A nanobody against a PemK/MazF family toxin

The target is a type II toxin-antitoxin system PemK/MazF family toxin from Micromonosporaceae.

Target sequence, possibly one domain of the protein: MRRGDVHEYAIGSRIVRAVIVSAVQYAPGRIAMAPVVEVDPRGKAFGLAVPTNAADPLTGSVDVGRIRPADPDLVRARVGMMSAATMSRISAALKDFLDLD

Starting nanobody binder, numbered sequentially along the chain: QVQLQESGGGLVQPGGSLRLSCAASGSLSGFLGWGWYRQTPGNQRELVATITSTGFEIYADSLKGRFTISRENAENTVYLQMNSLKPEDTAIYYCKYTQLSRSGRMEKYWGQGTQVTVSS

A model of the two together, with the target as the first chain:
């Protein structure tokens, strides 16, 4: 899995779509796998939600406040790759959320 | 408005342990992130550990597993267990609480800080 990959991801009995964010953007030594952020298909853009754009493989918003560790046994089919522009906004929102330099 | 009360700092010998507490009160609308940062003179404030609303724990890599963050739901309190303390852990430790307002704006609250000193 690589930064910006979008996968289907199992959360209990639900399948959601989640974007892989790089562990190097925060405390990398404490995470065994790349964290994921669920994509909300309703596309609301408030708080920590980053809306997708036309170059992204899906429509919705990425709520960076709902970040979680990725369990590779729960990762399903690959949907596509987020655009560089959307990944840049996701990174900025995470840095703001976590007050990273 | 949210108020944060930090406690548990103090003077400890190298190799010792401390447990920091941060209690939140006031207009709580449910946290997004809640954790600890530290600052030494002449340096920027740096992340130590944060727990998110999903239960995800984030730690600075330099801690090498010596610190554990935990949260007590019923007490609106987050804790930092600090083990195997070293002189380089000497800093002011700040609690940070992040929530969404009812209008959906991110709000960040900082405690006043608690001094941790590791010295023989």

All structures and changes in binding described here are computed, not measured.

Introducing tyrosine in place of the binder's Ile58, in CDR2, leaves predicted affinity about the same. Isoleucine rests against target Leu98, whereas tyrosine only grazes target Leu100, and binder Phe56 loses contact with target Tyr26. The isoleucine contact therefore seems dispensable, but the ring offers no advantage, and the starting sequence remains the best design so far.

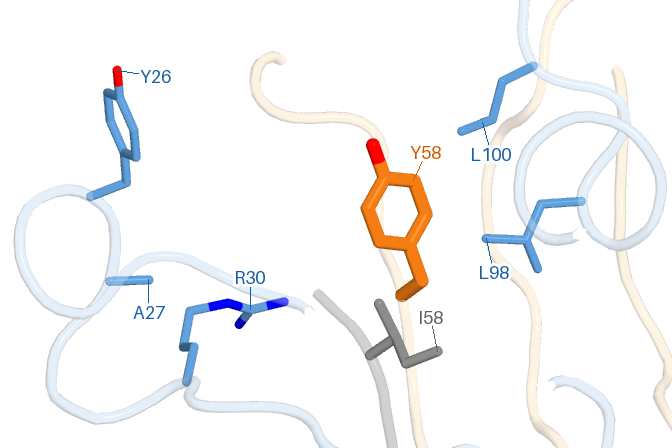
Tyrosine in place of Ile58 near target Tyr26, Leu98 and Leu100, with the old side chain gray, the new one orange and target residues blue. Dashes in these pictures mark polar contacts in a single prediction; the text counts only contacts that most of the models share.

With leucine in place of Phe56, also in CDR2, the predicted verdict on binding is favorable. Phenylalanine lies against target Tyr26, Pro35, Ile67, Arg68 and Pro69. Leucine keeps the stretch from Ile67 to Pro69, and the neighboring binder Thr54 now packs against Ile67 as well. A smaller hydrophobic side chain may let CDR2 settle more closely onto this target loop. The mutant becomes the best design so far.

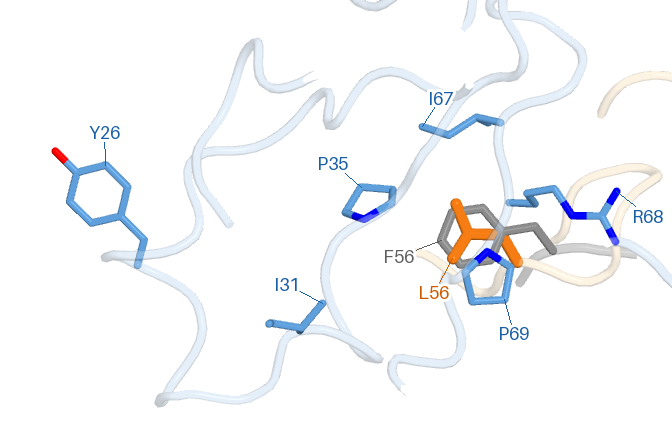
Leucine in place of Phe56, with target Tyr26, Pro35, Ile67, Arg68 and Pro69.

For methionine in place of both Lys96 and Gly104, in CDR3, predicted affinity is essentially unaltered. Lysine forms a salt bridge with target Asp99 and a hydrogen bond to the backbone of target Phe97, while methionine merely brushes these residues. Position 104 stays at the fringe, near target Phe46. The contacts do not explain why losing the polar bonds costs so little, and neither mutation is kept.

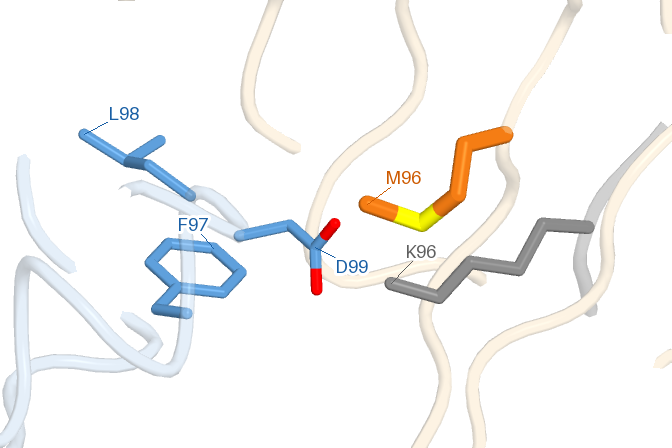
Methionine in place of Lys96, with target Phe97, Leu98 and Asp99.

Introducing leucine in place of Gly33, in CDR1, lowers predicted affinity. Glycine scarcely reaches target Phe97, and leucine packs against both Phe97 and Leu98. However, binder Thr52 and Thr98 lose their contacts with Phe97, and binder Lys96 loses its hydrogen bond to that residue's backbone. The apparent gap beside the glycine is probably room that Phe97 needs, so Gly33 stays.

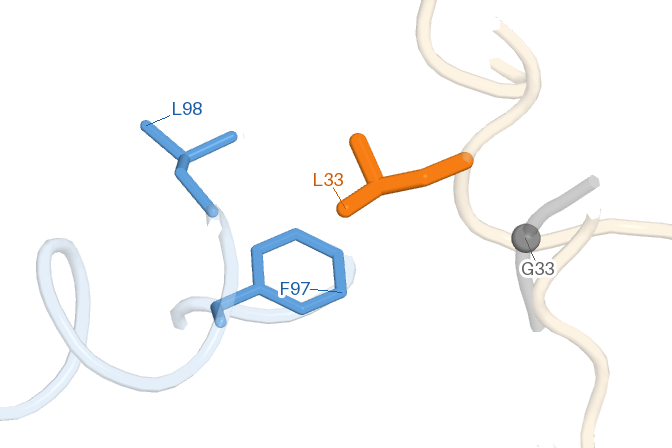
Leucine in place of Gly33, with target Phe97 and Leu98.

With valine in place of both Thr52 and Thr54, in CDR2, the modelled verdict is strongly unfavorable. Val52 retains target Phe97 and adds Ile67. Val54 keeps only target Arg68, giving up the packing against Arg66 and Ile67 and the hydrogen bond to the Ile67 backbone. Valine has threonine's shape without its hydroxyl, so the lost bond is a plausible cause, although the paired mutations cannot be separated. Both threonines stay.

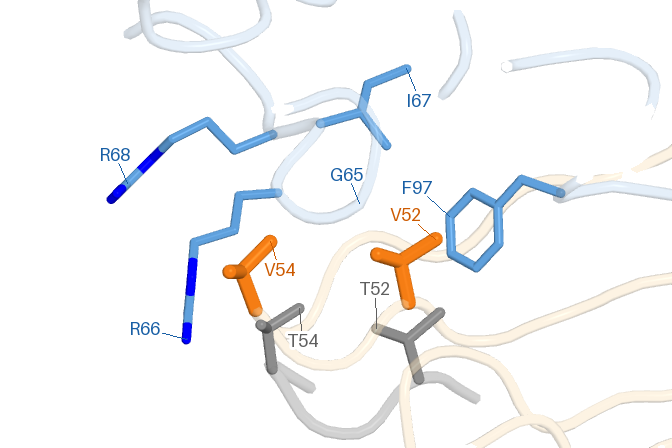
Valine in place of Thr52 and Thr54, with target Arg66, Ile67, Arg68 and Phe97.

For isoleucine in place of Leu32, in CDR1, together with glutamate in place of Lys96, predicted affinity is severely compromised. Leu32 normally sits against target Gly65 and Phe97, and Lys96 pairs with target Asp99. The mutant cannot be placed reliably on the target, so its contacts are unknown. Glutamate could repel Asp99 in a way that neutral methionine would not, but the altered branching at position 32 may also matter. The pair is discarded.

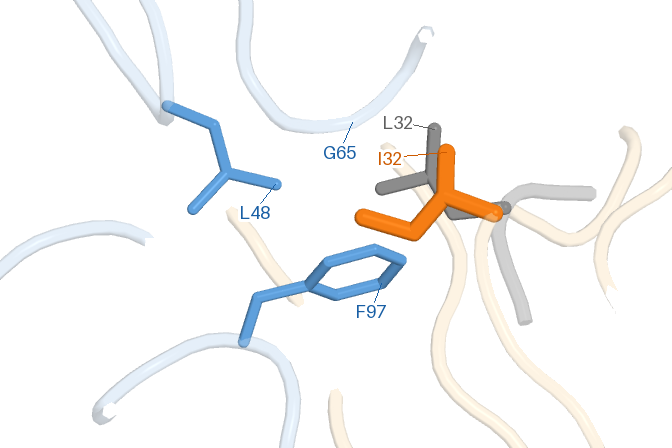
Isoleucine in place of Leu32, laid onto the earlier design's pose, with target Leu48, Gly65 and Phe97.

Introducing serine in place of Thr52 decreases predicted affinity. Serine forms a hydrogen bond to the backbone of target Ile67, but gives up threonine's contact with target Phe97. Binder Ile58 and Tyr59 pick up target Tyr26, while binder Thr54 loses its packing against Ile67. Threonine's methyl group may help seat CDR2 against Phe97, something the new bonds apparently cannot replace. Thr52 is retained.

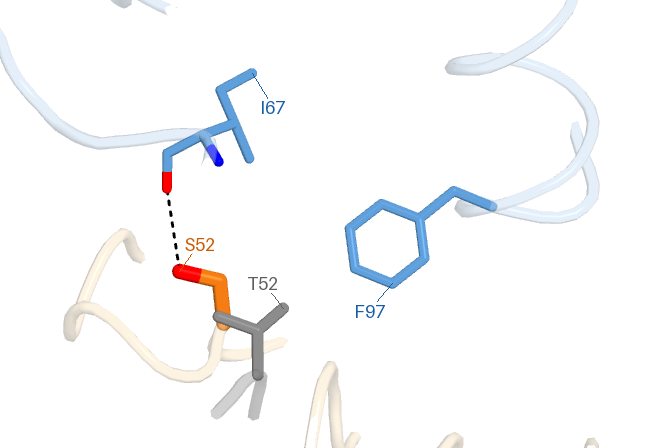
Serine in place of Thr52, with target Ile67 and Phe97.

With threonine in place of Leu56, the computed verdict is strongly unfavorable. Leucine covers target Ile67, Arg68 and Pro69, whereas the mutant has no dependable binding geometry. Threonine is shorter and more polar, and probably covers this surface poorly. Leucine stays.

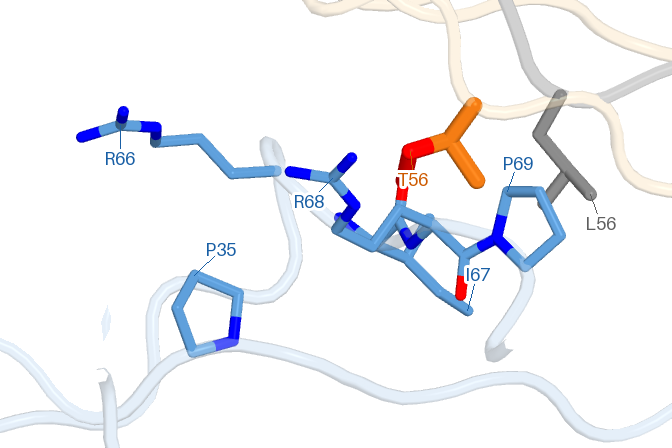
Threonine in place of Leu56, with target Pro35, Ile67, Arg68 and Pro69.

For alanine in place of Leu56, predicted affinity is severely compromised, again without a trustworthy model of the complex. Alanine is nonpolar but offers only a methyl group to the target loop. Taken with phenylalanine and threonine, this suggests that the site needs substantial hydrophobic bulk, with leucine the best fit among them. The mutation is dropped.

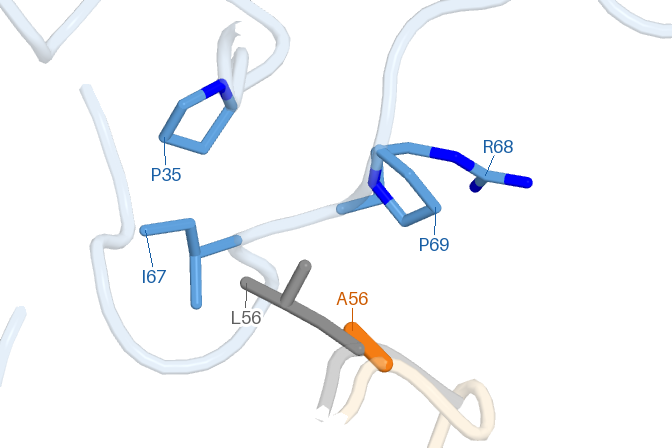
Alanine in place of Leu56, laid onto the earlier design's pose, with target Pro35, Ile67, Arg68 and Pro69.

Introducing proline in place of Gly33 sharply reduces predicted affinity. Proline makes firmer contact with target Phe97 than glycine does, but binder Thr52 and Lys96 lose their hold on Phe97, as they do with leucine here. Binder Thr54 also stops packing against target Ile67. Added bulk again seems to displace useful neighbors, and proline may strain the backbone too. Glycine is kept.

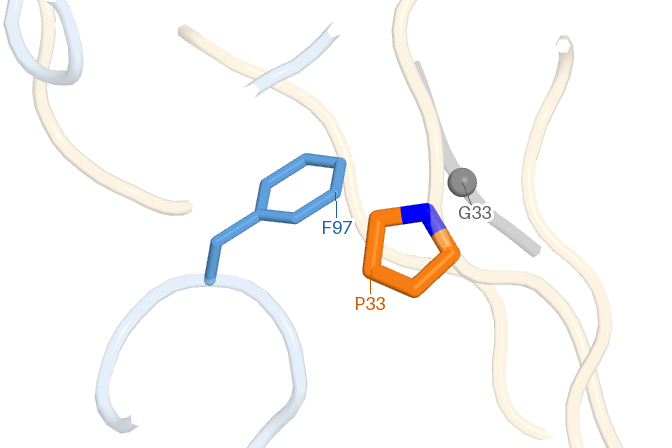
Proline in place of Gly33, with target Phe97.

With tyrosine in place of Leu32 and arginine in place of Leu56, the predicted verdict is strongly unfavorable, and no credible bound arrangement emerges. Tyrosine could crowd the space by target Gly65 and Phe97, while arginine brings a positive charge to a site next to target Arg68. Either or both could be responsible, and both leucines remain.

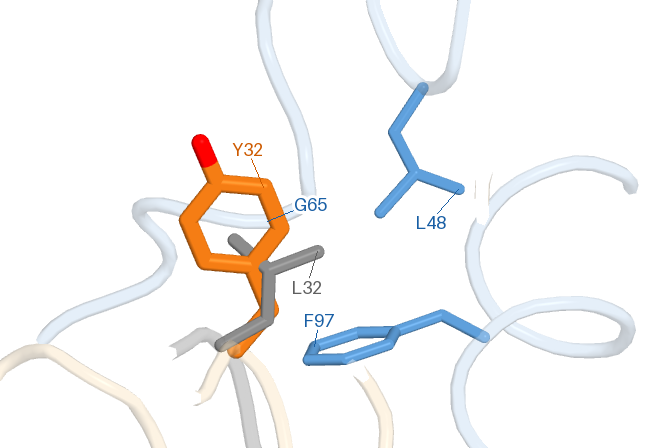
Tyrosine in place of Leu32, laid onto the earlier design's pose, with target Leu48, Gly65 and Phe97.

For arginine in place of the binder's Leu100 and leucine in place of Met106, both in CDR3, predicted affinity is improved. Leu100 has no lasting contact with the target, whereas arginine reaches target Asp63 and forms a salt bridge. Leu106 keeps methionine's contact with target Leu48 but lets go of Asp96 and Phe97. The new charge pair is a likely source of the gain, though this mutant alone cannot establish that. It becomes the best design so far, with both mutations carried forward.

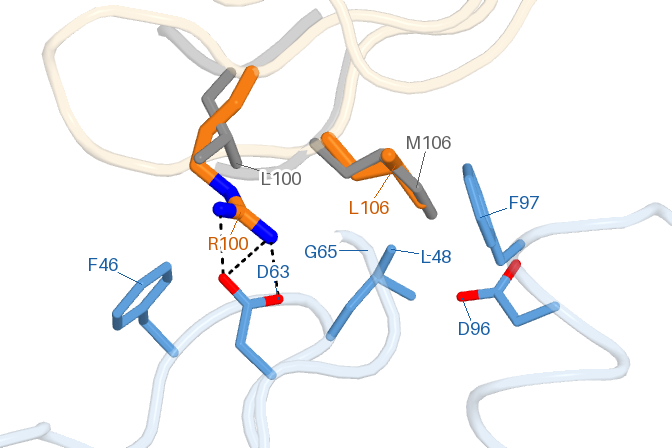
Arginine in place of Leu100 and leucine in place of Met106, with target Leu48, Asp63, Asp96 and Phe97.

Introducing glutamate in place of Gly55, in CDR2, along with histidine in place of Arg100, greatly decreases predicted affinity. Gly55 lightly touches target Pro69 and Arg100 pairs with target Asp63, but neither replacement holds a contact. Binder Thr54 also loses its packing against target Ile67. Histidine is shorter than arginine and mostly uncharged, and glutamate may disturb the CDR2 turn. Their shares of the loss are unknown, and neither is kept.

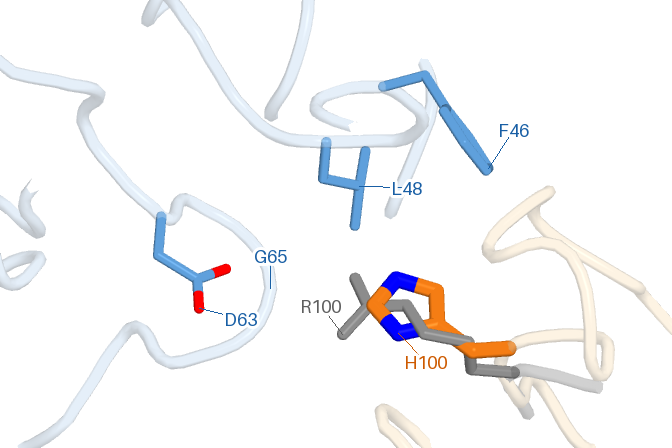
Histidine in place of Arg100, with target Phe46, Leu48, Asp63 and Gly65.

With isoleucine in place of Thr54, the modelled verdict is strongly unfavorable. Threonine nestles against target Arg66, Ile67 and Arg68 and hydrogen bonds to the Ile67 backbone, while the mutant's placement is too uncertain to interpret. Like valine, isoleucine lacks a hydroxyl, which supports the idea that this position needs a small hydrogen-bonding side chain. Thr54 stays.

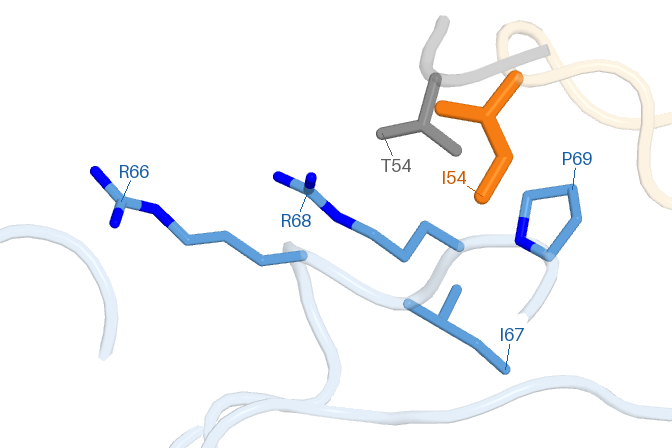
Isoleucine in place of Thr54, with target Arg66, Ile67, Arg68 and Pro69.

For phenylalanine in place of Ser53, in CDR2, predicted affinity is compromised. Serine only skims target Gly65 and Arg66. The ring lies against Arg66, but binder Leu32 loses contact with Gly65, suggesting that the larger group nudges the binder away from this loop. Serine is retained.

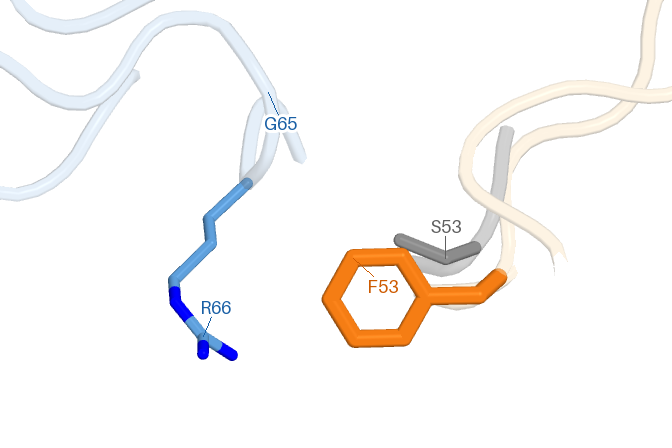
Phenylalanine in place of Ser53, with target Gly65 and Arg66.

Introducing phenylalanine in place of Arg100 lowers predicted affinity by a large margin. The salt bridge with target Asp63 disappears, and the ring rests on target Gly47 and Leu48 instead. Binder Leu56 gains target Val24, while binder Leu32 loses target Gly65. The new hydrophobic contacts appear to be a poor substitute for the charge pair, and arginine stays.

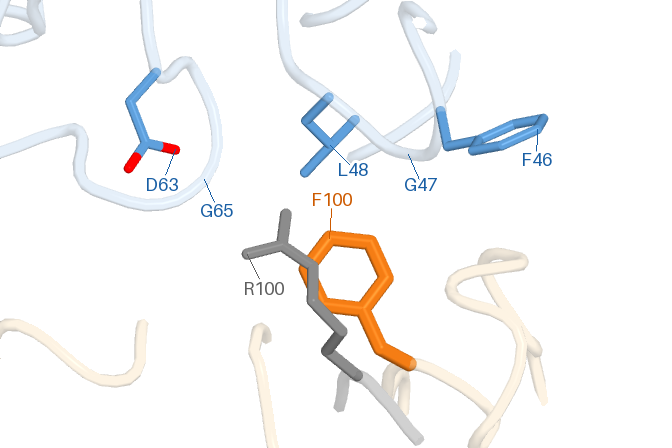
Phenylalanine in place of Arg100, with target Gly47, Leu48 and Asp63.

With leucine in place of both Gly33 and Arg100, the predicted verdict is strongly unfavorable. Leu33 again presses on target Phe97 and Leu98, while binder Thr52, Tyr37 and Leu32 lose their packing against target Phe97, Leu98 and Gly65, respectively. Leucine at position 100 finds no stable partner. Crowding and the loss of the bridge to target Asp63 probably add up, and the pair is rejected.

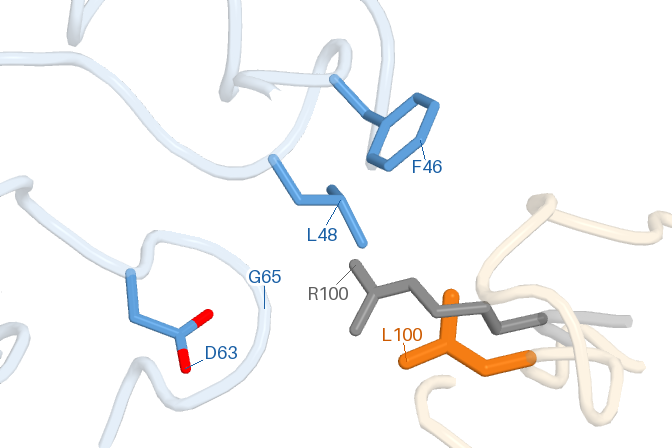
Leucine in place of Arg100, with target Phe46, Leu48, Asp63 and Gly65.

For leucine in place of Arg100 alone, computed affinity is compromised. The bridge to target Asp63 is lost with nothing to replace it, and binder Thr54 no longer packs against target Ile67. Because Leu106 is still present, this reversal shows that arginine makes its own contribution to the predicted binding. Arg100 is kept.

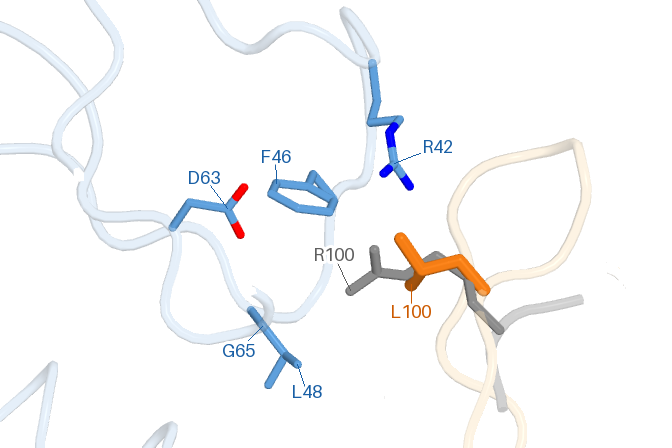
Leucine in place of Arg100, with target Arg42, Phe46, Leu48 and Asp63.

The best design overall carries leucine in place of Phe56, arginine in place of Leu100 and leucine in place of Met106. It is predicted to bind far better than the starting nanobody, with moderate confidence in the modelled interface.

Final sequence: QVQLQESGGGLVQPGGSLRLSCAASGSLSGFLGWGWYRQTPGNQRELVATITSTGLEIYADSLKGRFTISRENAENTVYLQMNSLKPEDTAIYYCKYTQRSRSGRLEKYWGQGTQVTVSS

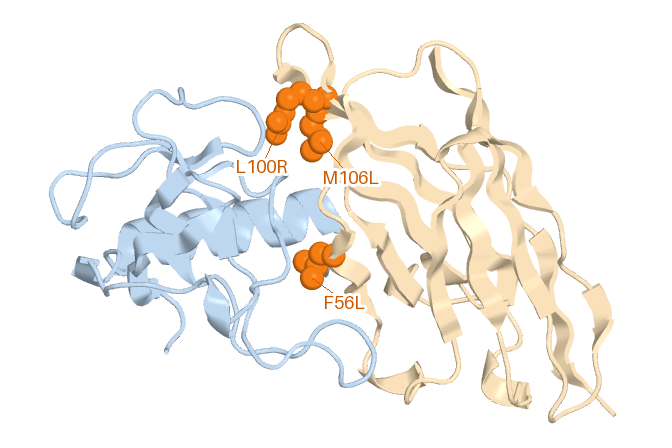
The whole final complex, with the target pale blue, the binder pale orange and the side chains that differ from the start as orange spheres.

Along the target loop from Arg66 to Pro69, the predictions favor a medium-sized hydrophobic side chain at binder position 56, best supplied by leucine, and threonine at 54 to bond with the Ile67 backbone. Around target Phe97 they favor threonine at 52 and glycine at 33. Binder Leu32 and Thr98 complete this site, and binder Leu106 meets target Leu48, although their individual contributions are untested.

The target's acidic residues are met by positive charges. The clearest preference is for arginine at binder position 100, facing Asp63. Binder Lys96 and Lys108 pair with target Asp99, and Lys108 also with Asp96, though Lys96 appears replaceable by methionine in the company of Met104. In the framework, binder Tyr37 bonds to the backbone of target Leu98, and binder Leu47 rests on target Leu100.

The predictions argue against adding bulk at binder positions 33 and 53, shrinking the side chains at 52 and 56, removing the hydroxyl at 54, or trading the charge at 100 for a hydrophobic group. On this target, they favor a new contact only when it leaves the binder well seated around Phe97 and Ile67.